# Reading a minibinder interface on a HAD-IA family hydrolase

The target is a HAD-IA family hydrolase from Desulfovibrionaceae, possibly a single domain of it: MNMKYPGAVLFDMDGVIFDSEPIHERIFIEYAAELGFVCPPEEYRHLIGTSSVTQWRLMKEKHHLPDAPQALSDEKMAHYKTFLAASSGLRPISGIPTLLNDLTMHDIPFALASSNTTDVIEATLKAIGLHTVITTIVGGNDVPQAKPAPDIFLLAAKKLKVPPKDCLVIEDSTNGILAARRAGMRSLGFNNPNSPGQQLHTADFECSSLEGLTVNELCHIFTHPPK

The starting binder has 82 residues: GDIEVKLMQLEEVYDILLEYFSEEKREEFKRRIKEFKERFLPLGDDFTLEQLYEIQDVHNSISKDMKRTYYEATGDDRYLDQ

Predicted starting complex, target first:
Amino acid sequence: MNMKYPGAVLFDMDGVIFDSEPIHERIFIEYAAELGFVCPPEEYRHLIGTSSVTQWRLMKEKHHLPDAPQALSDEKMAHYKTFLAASSGLRPISGIPTLLNDLTMHDIPFALASSNTTDVIEATLKAIGLHTVITTIVGGNDVPQAKPAPDIFLLAAKKLKVPPKDCLVIEDSTNGILAARRAGMRSLGFNNPNSPGQQLHTADFECSSLEGLTVNELCHIFTHPPK
Amino acid sequence: GDIEVKLMQLEEVYDILLEYFSEEKREEFKRRIKEFKERFLPLGDDFTLEQLYEIQDVHNSISKDMKRTYYEATGDDRYLDQ
Repeated sequence: MNMKYPGAVLFDMDGVIFDSEPIHERIFIEYAAELGFVCPPEEYRHLIGTSSVTQWRLMKEKHHLPDAPQALSDEKMAHYKTFLAASSGLRPISGIPTLLNDLTMHDIPFALASSNTTDVIEATLKAIGLHTVITTIVGGNDVPQAKPAPDIFLLAAKKLKVPPKDCLVIEDSTNGILAARRAGMRSLGFNNPNSPGQQLHTADFECSSLEGLTVNELCHIFTHPPK
Repeated sequence: GDIEVKLMQLEEVYDILLEYFSEEKREEFKRRIKEFKERFLPLGDDFTLEQLYEIQDVHNSISKDMKRTYYEATGDDRYLDQ
């Protein structure tokens, strides 16, 4: 069997590069307390999968908050960015630095494609020490339609000058895997325990850990037919 | 919006797994997905917290039943815990 390398690898950020959900939960609950209410962790977990503005609309309605949902969402994000800037010891998800090095050694280009705005992406990469390693970035503000639309991955592939059929997407979310399929790209679904309720069975391959993942493992995905 | 995305997720699971469903199961899941759409899609982004819980419960019930039906037809259990 002839080994086929991916022409490029496109990474999601949240739940793939950086395990951000525990931090978002912490910041949400702390900000709720600042606003004068308690959000139990179980209630927060039911909000996962909705937009931040929707989450804060629901909290505004339940807790009779005077602020507009967008303003609450923006302030929570400001708290998150402050946390990132002030933190030390934040690390990429285990396995990511080794994989990025392996891709570099094989001359396989890679990009980050995240629903976050570019400033949040840059703050995150700086906080985890990858801002000089991952330099091709597409943020949610760069495209007209969010995942599960393919726009974000198509733009990333265009920036790398690699045709979609030669790209591999690494994602932890239902919407991200759907976006990859719609972009005509192969996908690896990462079952991140901090991203519950995701339906990754539409990915071409799944894994429960990124530790020990190598370019040779990614070639396995490209050597076999897509699902 | 959020409900539209959940509907698309159900439709994608159905489309991927339908060849493993009996005709009776295909009709059942089509009906349940149509009922999900008719019940929840008109809410748009204006759903309450209690409606969010209902949306999640119904969505998860349909998805879980499709994955179990796939398992019963194939013996392949890789989707049961998703």

Initially, the binder's first helix runs past target T50, P148, T174, L178, R181 and T202. Its middle loop and third helix meet target H46, T50, T54, R57 and L58, while its C-terminal tail lies by target H201 and E206. All structures and binding effects here are computed, not measured.

Substitutions are always in the binder, and each design is built on and compared with the current lead, the best design so far.

## 1. I16->V and L49->N

For this variant, the interface is predicted to bind worse. V16 in the first helix still rests against target T202. In the third helix, L49 packs against target L58, whereas polar N49 only grazes it. Lost hydrophobic contact is a plausible cause, though the substitutions are not separated.

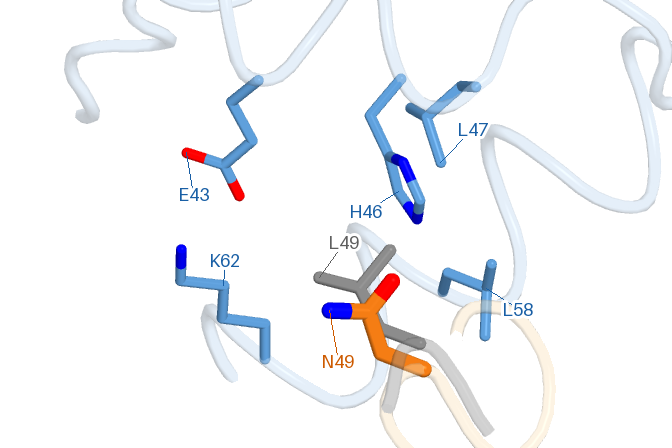
L49->N near target H46, L47 and L58, with the old side chain gray, the new one orange and target residues blue. In every panel, a dashed line is a polar contact in that particular model; the text goes by what most predictions agree on, which may be fewer bonds.

## 2. Q9->Y and Y79->L

Following these substitutions, the complex shows essentially unchanged predicted binding. In the first helix, Y9 keeps the contact with target T174 and adds packing and hydrogen bonds to target Q199 and H201, but binder V13 loses H201. The tail's L79 meets H201 as tyrosine did. The extra contacts bring no net gain.

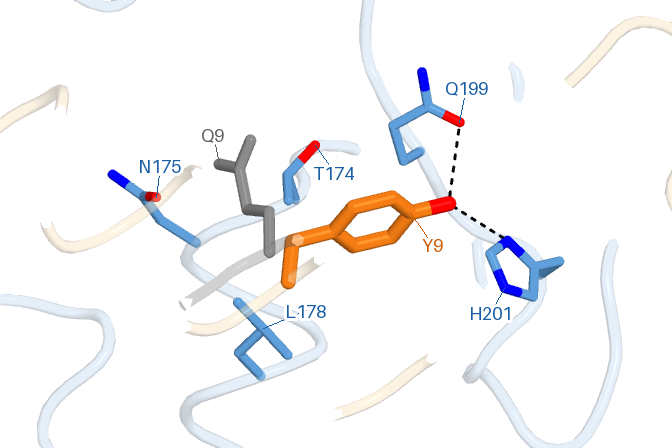
Q9->Y beside target T174, Q199 and H201.

## 3. D81->N

Predicted affinity is about the same. Neither aspartate nor asparagine makes steady contact from this tail position, so removing the charge probably matters little. The starting binder remains the current lead.

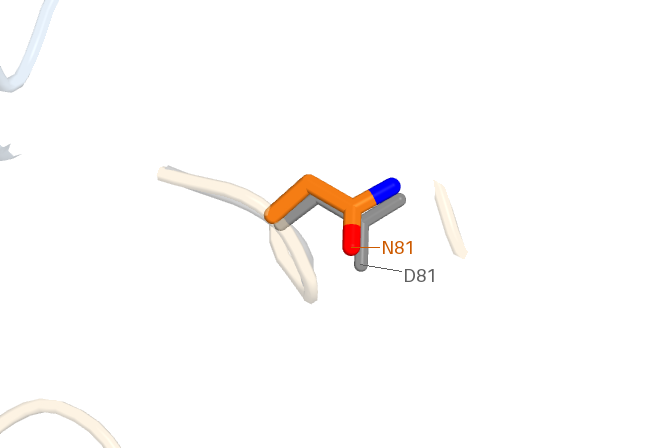
D81->N, with no target residue close enough to draw.

## 4. E12->I and D45->H

The interface is expected to bind less well. I12 preserves the first helix's packing on target L178 and T202 but cannot form glutamate's salt bridge to target R181. In the middle loop, H45 retains the backbone hydrogen bond to target R57. The missing charge pair is the likelier culprit, although neither substitution is tried alone.

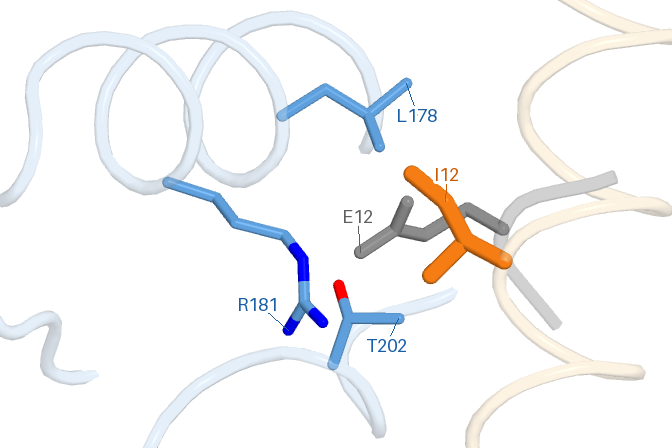
E12->I beside target L178, R181 and T202.

## 5. Y79->L

On its own, this substitution leaves modelled binding about where it was. Leucine replaces tyrosine against target H201, suggesting that this contact needs neither the ring nor its hydroxyl.

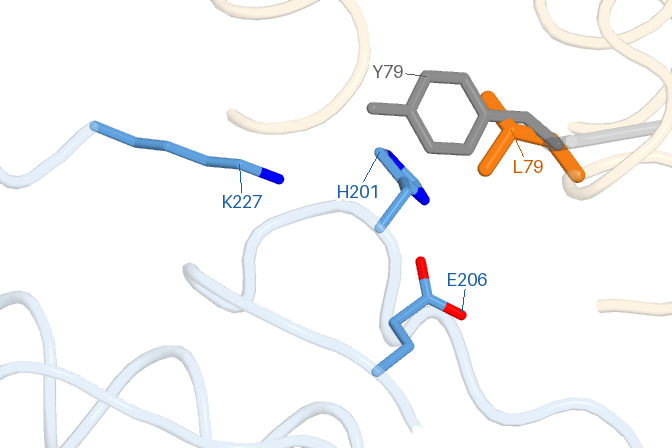
Y79->L near target H201, E206 and K227.

## 6. H59->Y

Predicted affinity improves, and this becomes the current lead. The local contacts do not explain why: in the third helix, H59 only brushes target Q199, and Y59 only brushes G197 and Q199.

The whole pose shifts, however. Binder D2 gains hydrogen bonds to target T54 and the S51 backbone, and binder M8 reaches target L178. Binder V13 and Y79 leave target H201, and binder Q82 loses its bond to target E206. The benefit may come from this reseating.

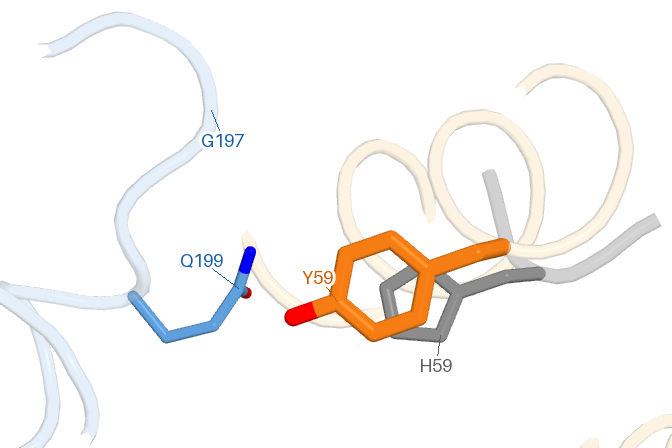
H59->Y near target G197 and Q199.

## 7. K6->H and F47->L

This variant is predicted to bind far worse, and no reliable pose emerges. K6 in the first helix had only skimmed target G49. F47 in the middle loop had packed against target T54, with its backbone bonded to target R57. The aromatic ring may help seat that loop, but there are no new contacts to inspect, and either substitution could be responsible.

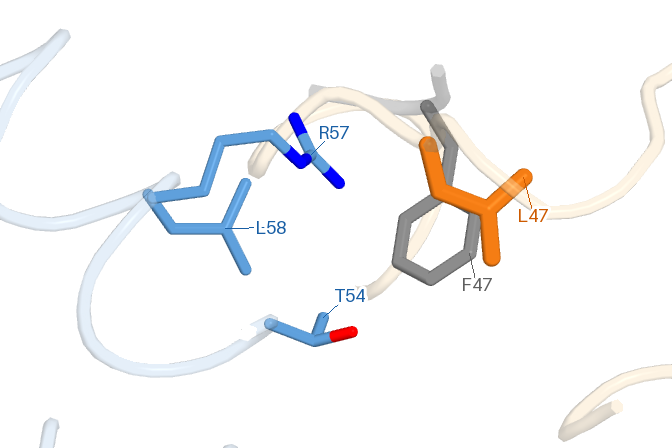
F47->L with target T54, R57 and L58.

## 8. L80->K

The complex shows little change in predicted binding. In the current lead, the tail's L80 sits against target L188, F205 and I221 and pairs its backbone with target E206. Charged K80 makes no steady contact, and binder R78 and Y79 lose contacts too. Lysine is a poor chemical match for that hydrophobic patch, so the contacts leave the neutral result unexplained.

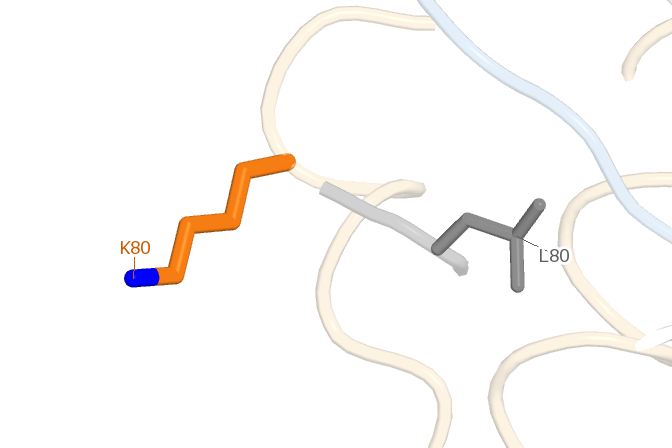
L80->K with the old binder laid onto the new pose and no target residue close enough to draw.

## 9. Y53->L

Expected affinity is essentially unaltered. Leucine packs against target H46 from the third helix just as tyrosine does, so a smaller nonpolar side chain seems sufficient.

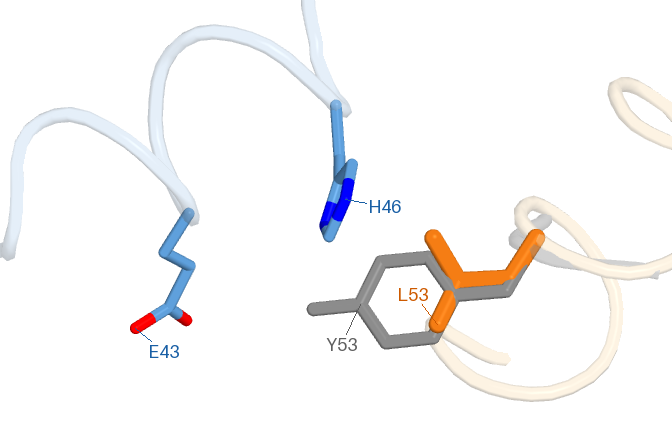
Y53->L beside target E43 and H46.

## 10. D2->Q and M66->T

The interface is modelled as binding worse. At the start of the first helix, Q2 keeps the contact with target T50 but loses aspartate's packing on T54 and its hydrogen bonds to T54 and the S51 backbone. A short carboxylate may suit these donors better than a longer, neutral amide.

In the third helix, T66 gives up methionine's light touch on target H201. Binder Y71 also loses target H201 and E206, while binder Y79 and Q82 pick them up. Either substitution could contribute to the decline.

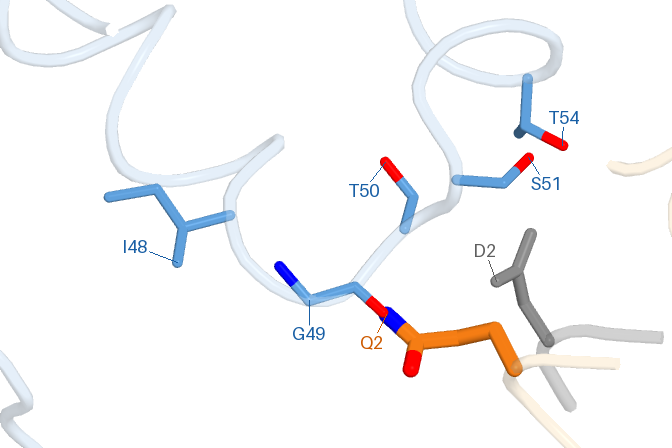
D2->Q beside target T50, S51 and T54.

## 11. V5->E and D81->N

Following these substitutions, predicted binding improves, and both enter the current lead. V5 in the first helix hardly reaches target N175, whereas the longer, polar E5 hydrogen-bonds to it. N81 just grazes target E217, and binder Y79 gains a hydrogen bond to target S208. Since D81->N alone was neutral in design 3, E5 is the likelier contributor, though that comparison used an earlier lead.

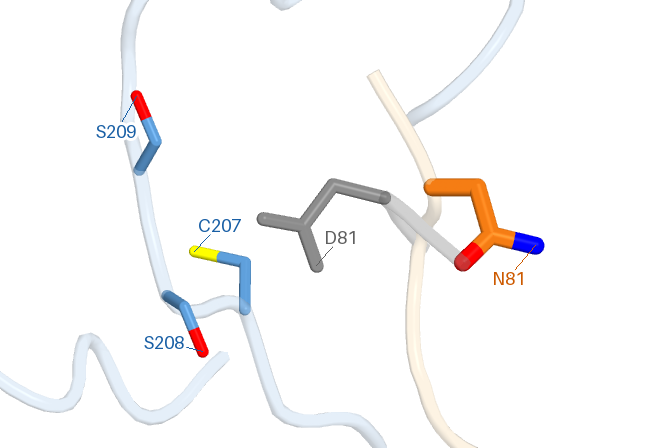
D81->N near target C207, S208 and S209.

## 12. L17->D and D77->P

Computed affinity rises, and both substitutions are carried forward. L17 in the first helix sits only loosely by target H201 and T202, while D17 hydrogen-bonds to H201. In the tail, D77 skims target F205 and P77 skims E206, so proline may act by restricting the backbone.

Binder S63 and K67 gain hydrogen bonds to target Q199 and Q198 respectively, and binder L80 reaches target L213. Some contacts from binder M8, Y59 and R78 disappear. The credit cannot be divided between the substitutions.

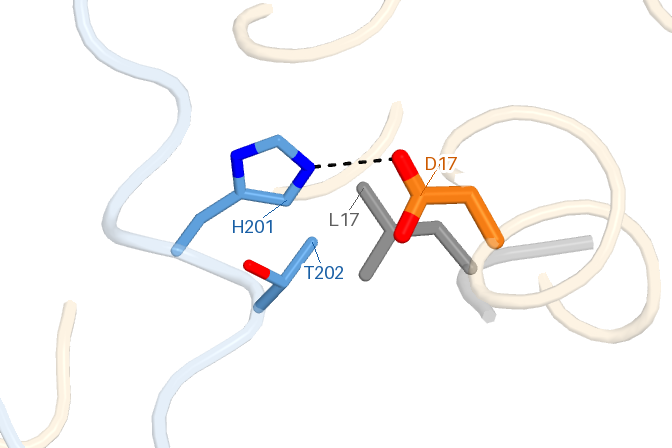
L17->D beside target H201 and T202.

## 13. Q9->E and I16->Y

For this pair in the first helix, the interface is predicted to weaken. E9 keeps glutamine's packing on target T174 and hydrogen bond to N175. Y16 still meets target R181 but trades isoleucine's T202 contact for L178. The added charge or the bulkier ring might fit poorly, but the contacts show no clear cause.

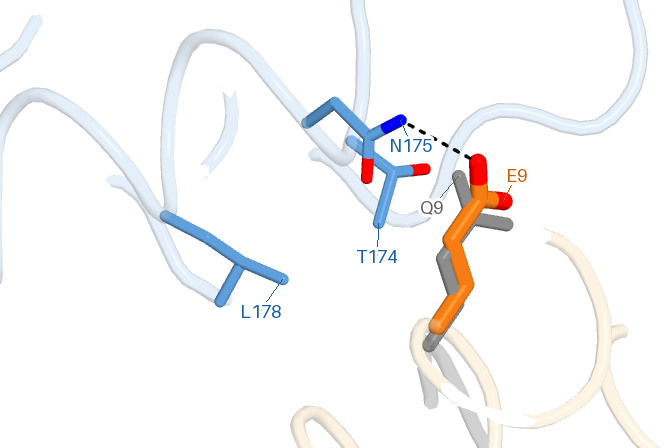
Q9->E beside target T174, N175 and L178.

## 14. Q9->Y and L80->R

The complex shows severely impaired predicted binding. Y9 packs on target T174, N175 and L178 but lacks glutamine's hydrogen bond to N175. R80 loses the hydrophobic patch of target L188, F205, L213 and I221, along with the backbone pairing to E206. Binder D2, S63 and Y79 also shed contacts.

Earlier leads tolerated Y9 in design 2 and a positive charge at position 80 in design 8. This lead may depend more on these positions, or the two losses may compound.

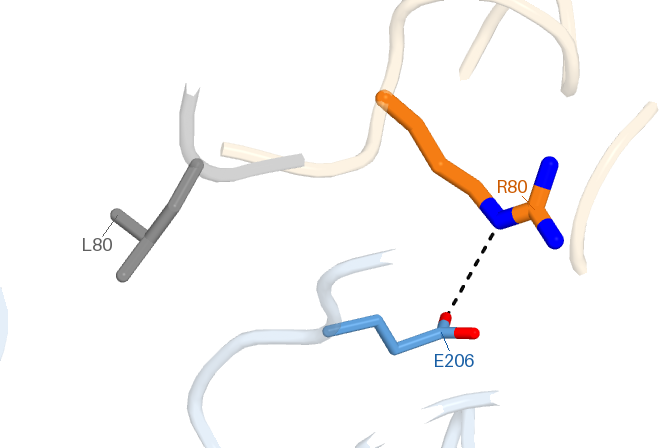
L80->R near target E206, with the old binder laid onto the new pose.

## 15. Y79->R and N81->D

Predicted affinity barely moves, so the current lead stands. R79 gives up tyrosine's packing on target E206 and C207 and only brushes F205 and E206. D81 loses asparagine's faint contacts around target L213 and E217. Together with designs 3 and 5, this suggests that both tail positions are permissive.

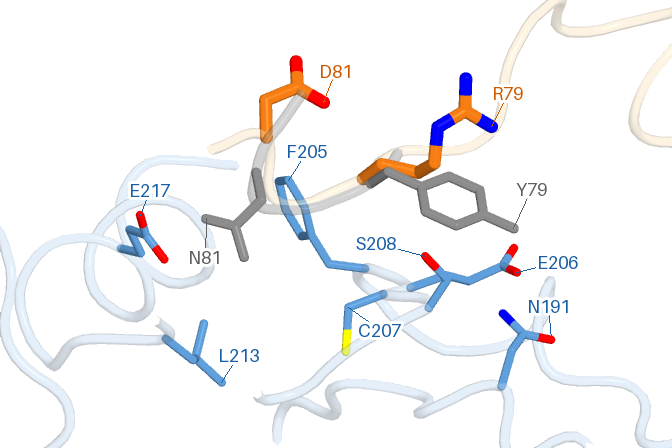
Y79->R and N81->D near target F205, E206, C207 and E217.

## 16. M8->K and Q56->W

This variant is expected to bind about as well as the current lead. K8 in the first helix loses methionine's contact with target P148. In the third helix, W56 keeps the hydrogen bond to the target H46 backbone, drops the one to I48, and packs against G49 and T50. Gains and losses may cancel, or both may be small. Neither substitution is kept.

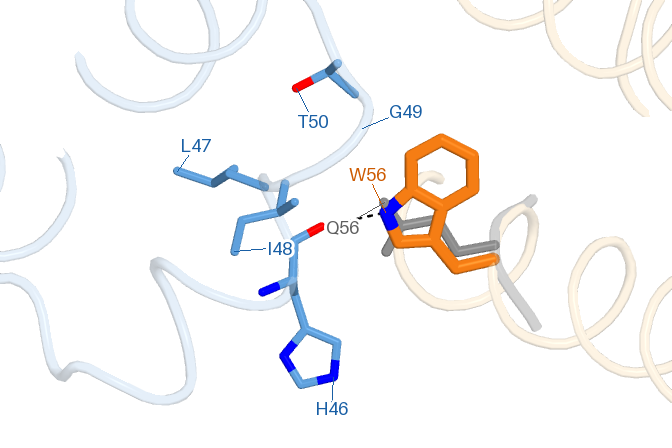
Q56->W beside target H46, I48, G49 and T50.

## What the predictions favor

The best binder is design 12, which carries V5->E, L17->D, H59->Y, D77->P and D81->N: GDIEEKLMQLEEVYDIDLEYFSEEKREEFKRRIKEFKERFLPLGDDFTLEQLYEIQDVYNSISKDMKRTYYEATGDPRYLNQ

It is predicted to bind far better than the start, with a confidently modelled interface.

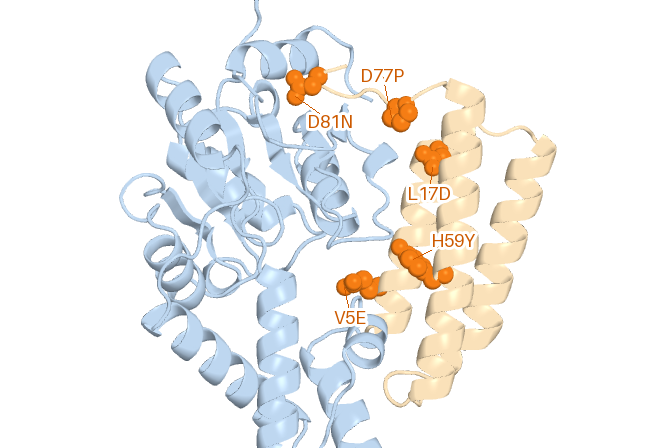
The final complex, with the target pale blue, the binder pale orange and side chains that differ from the start as orange spheres.

Along the first helix, the predictions favor polar side chains matched to target partners: D2 at target S51 and T54, E5 and Q9 at target N175, and D17 at target H201. They also favor an acid at position 12, whose salt bridge is now with target R182, and isoleucine at 16 against target R181 and T202.

Nonpolar packing comes from binder F47 on target T54, L49 on target L58, and L80 on the target patch around F205. Binder Y59 is the only substitution predicted to help on its own, apparently indirectly. The third helix also meets target Q198, Q199 and H201 through S63, K67, Y70 and Y71, positions that remain unvaried, and the tail backbone pairs with target E206.

Positions 53, 79 and 81 look flexible. The changes to avoid are removing the acids at 2 or 12, shrinking F47, making 49 polar, and combining Y9 with R80. Those warnings all come from paired substitutions, so the role of each single residue remains an inference.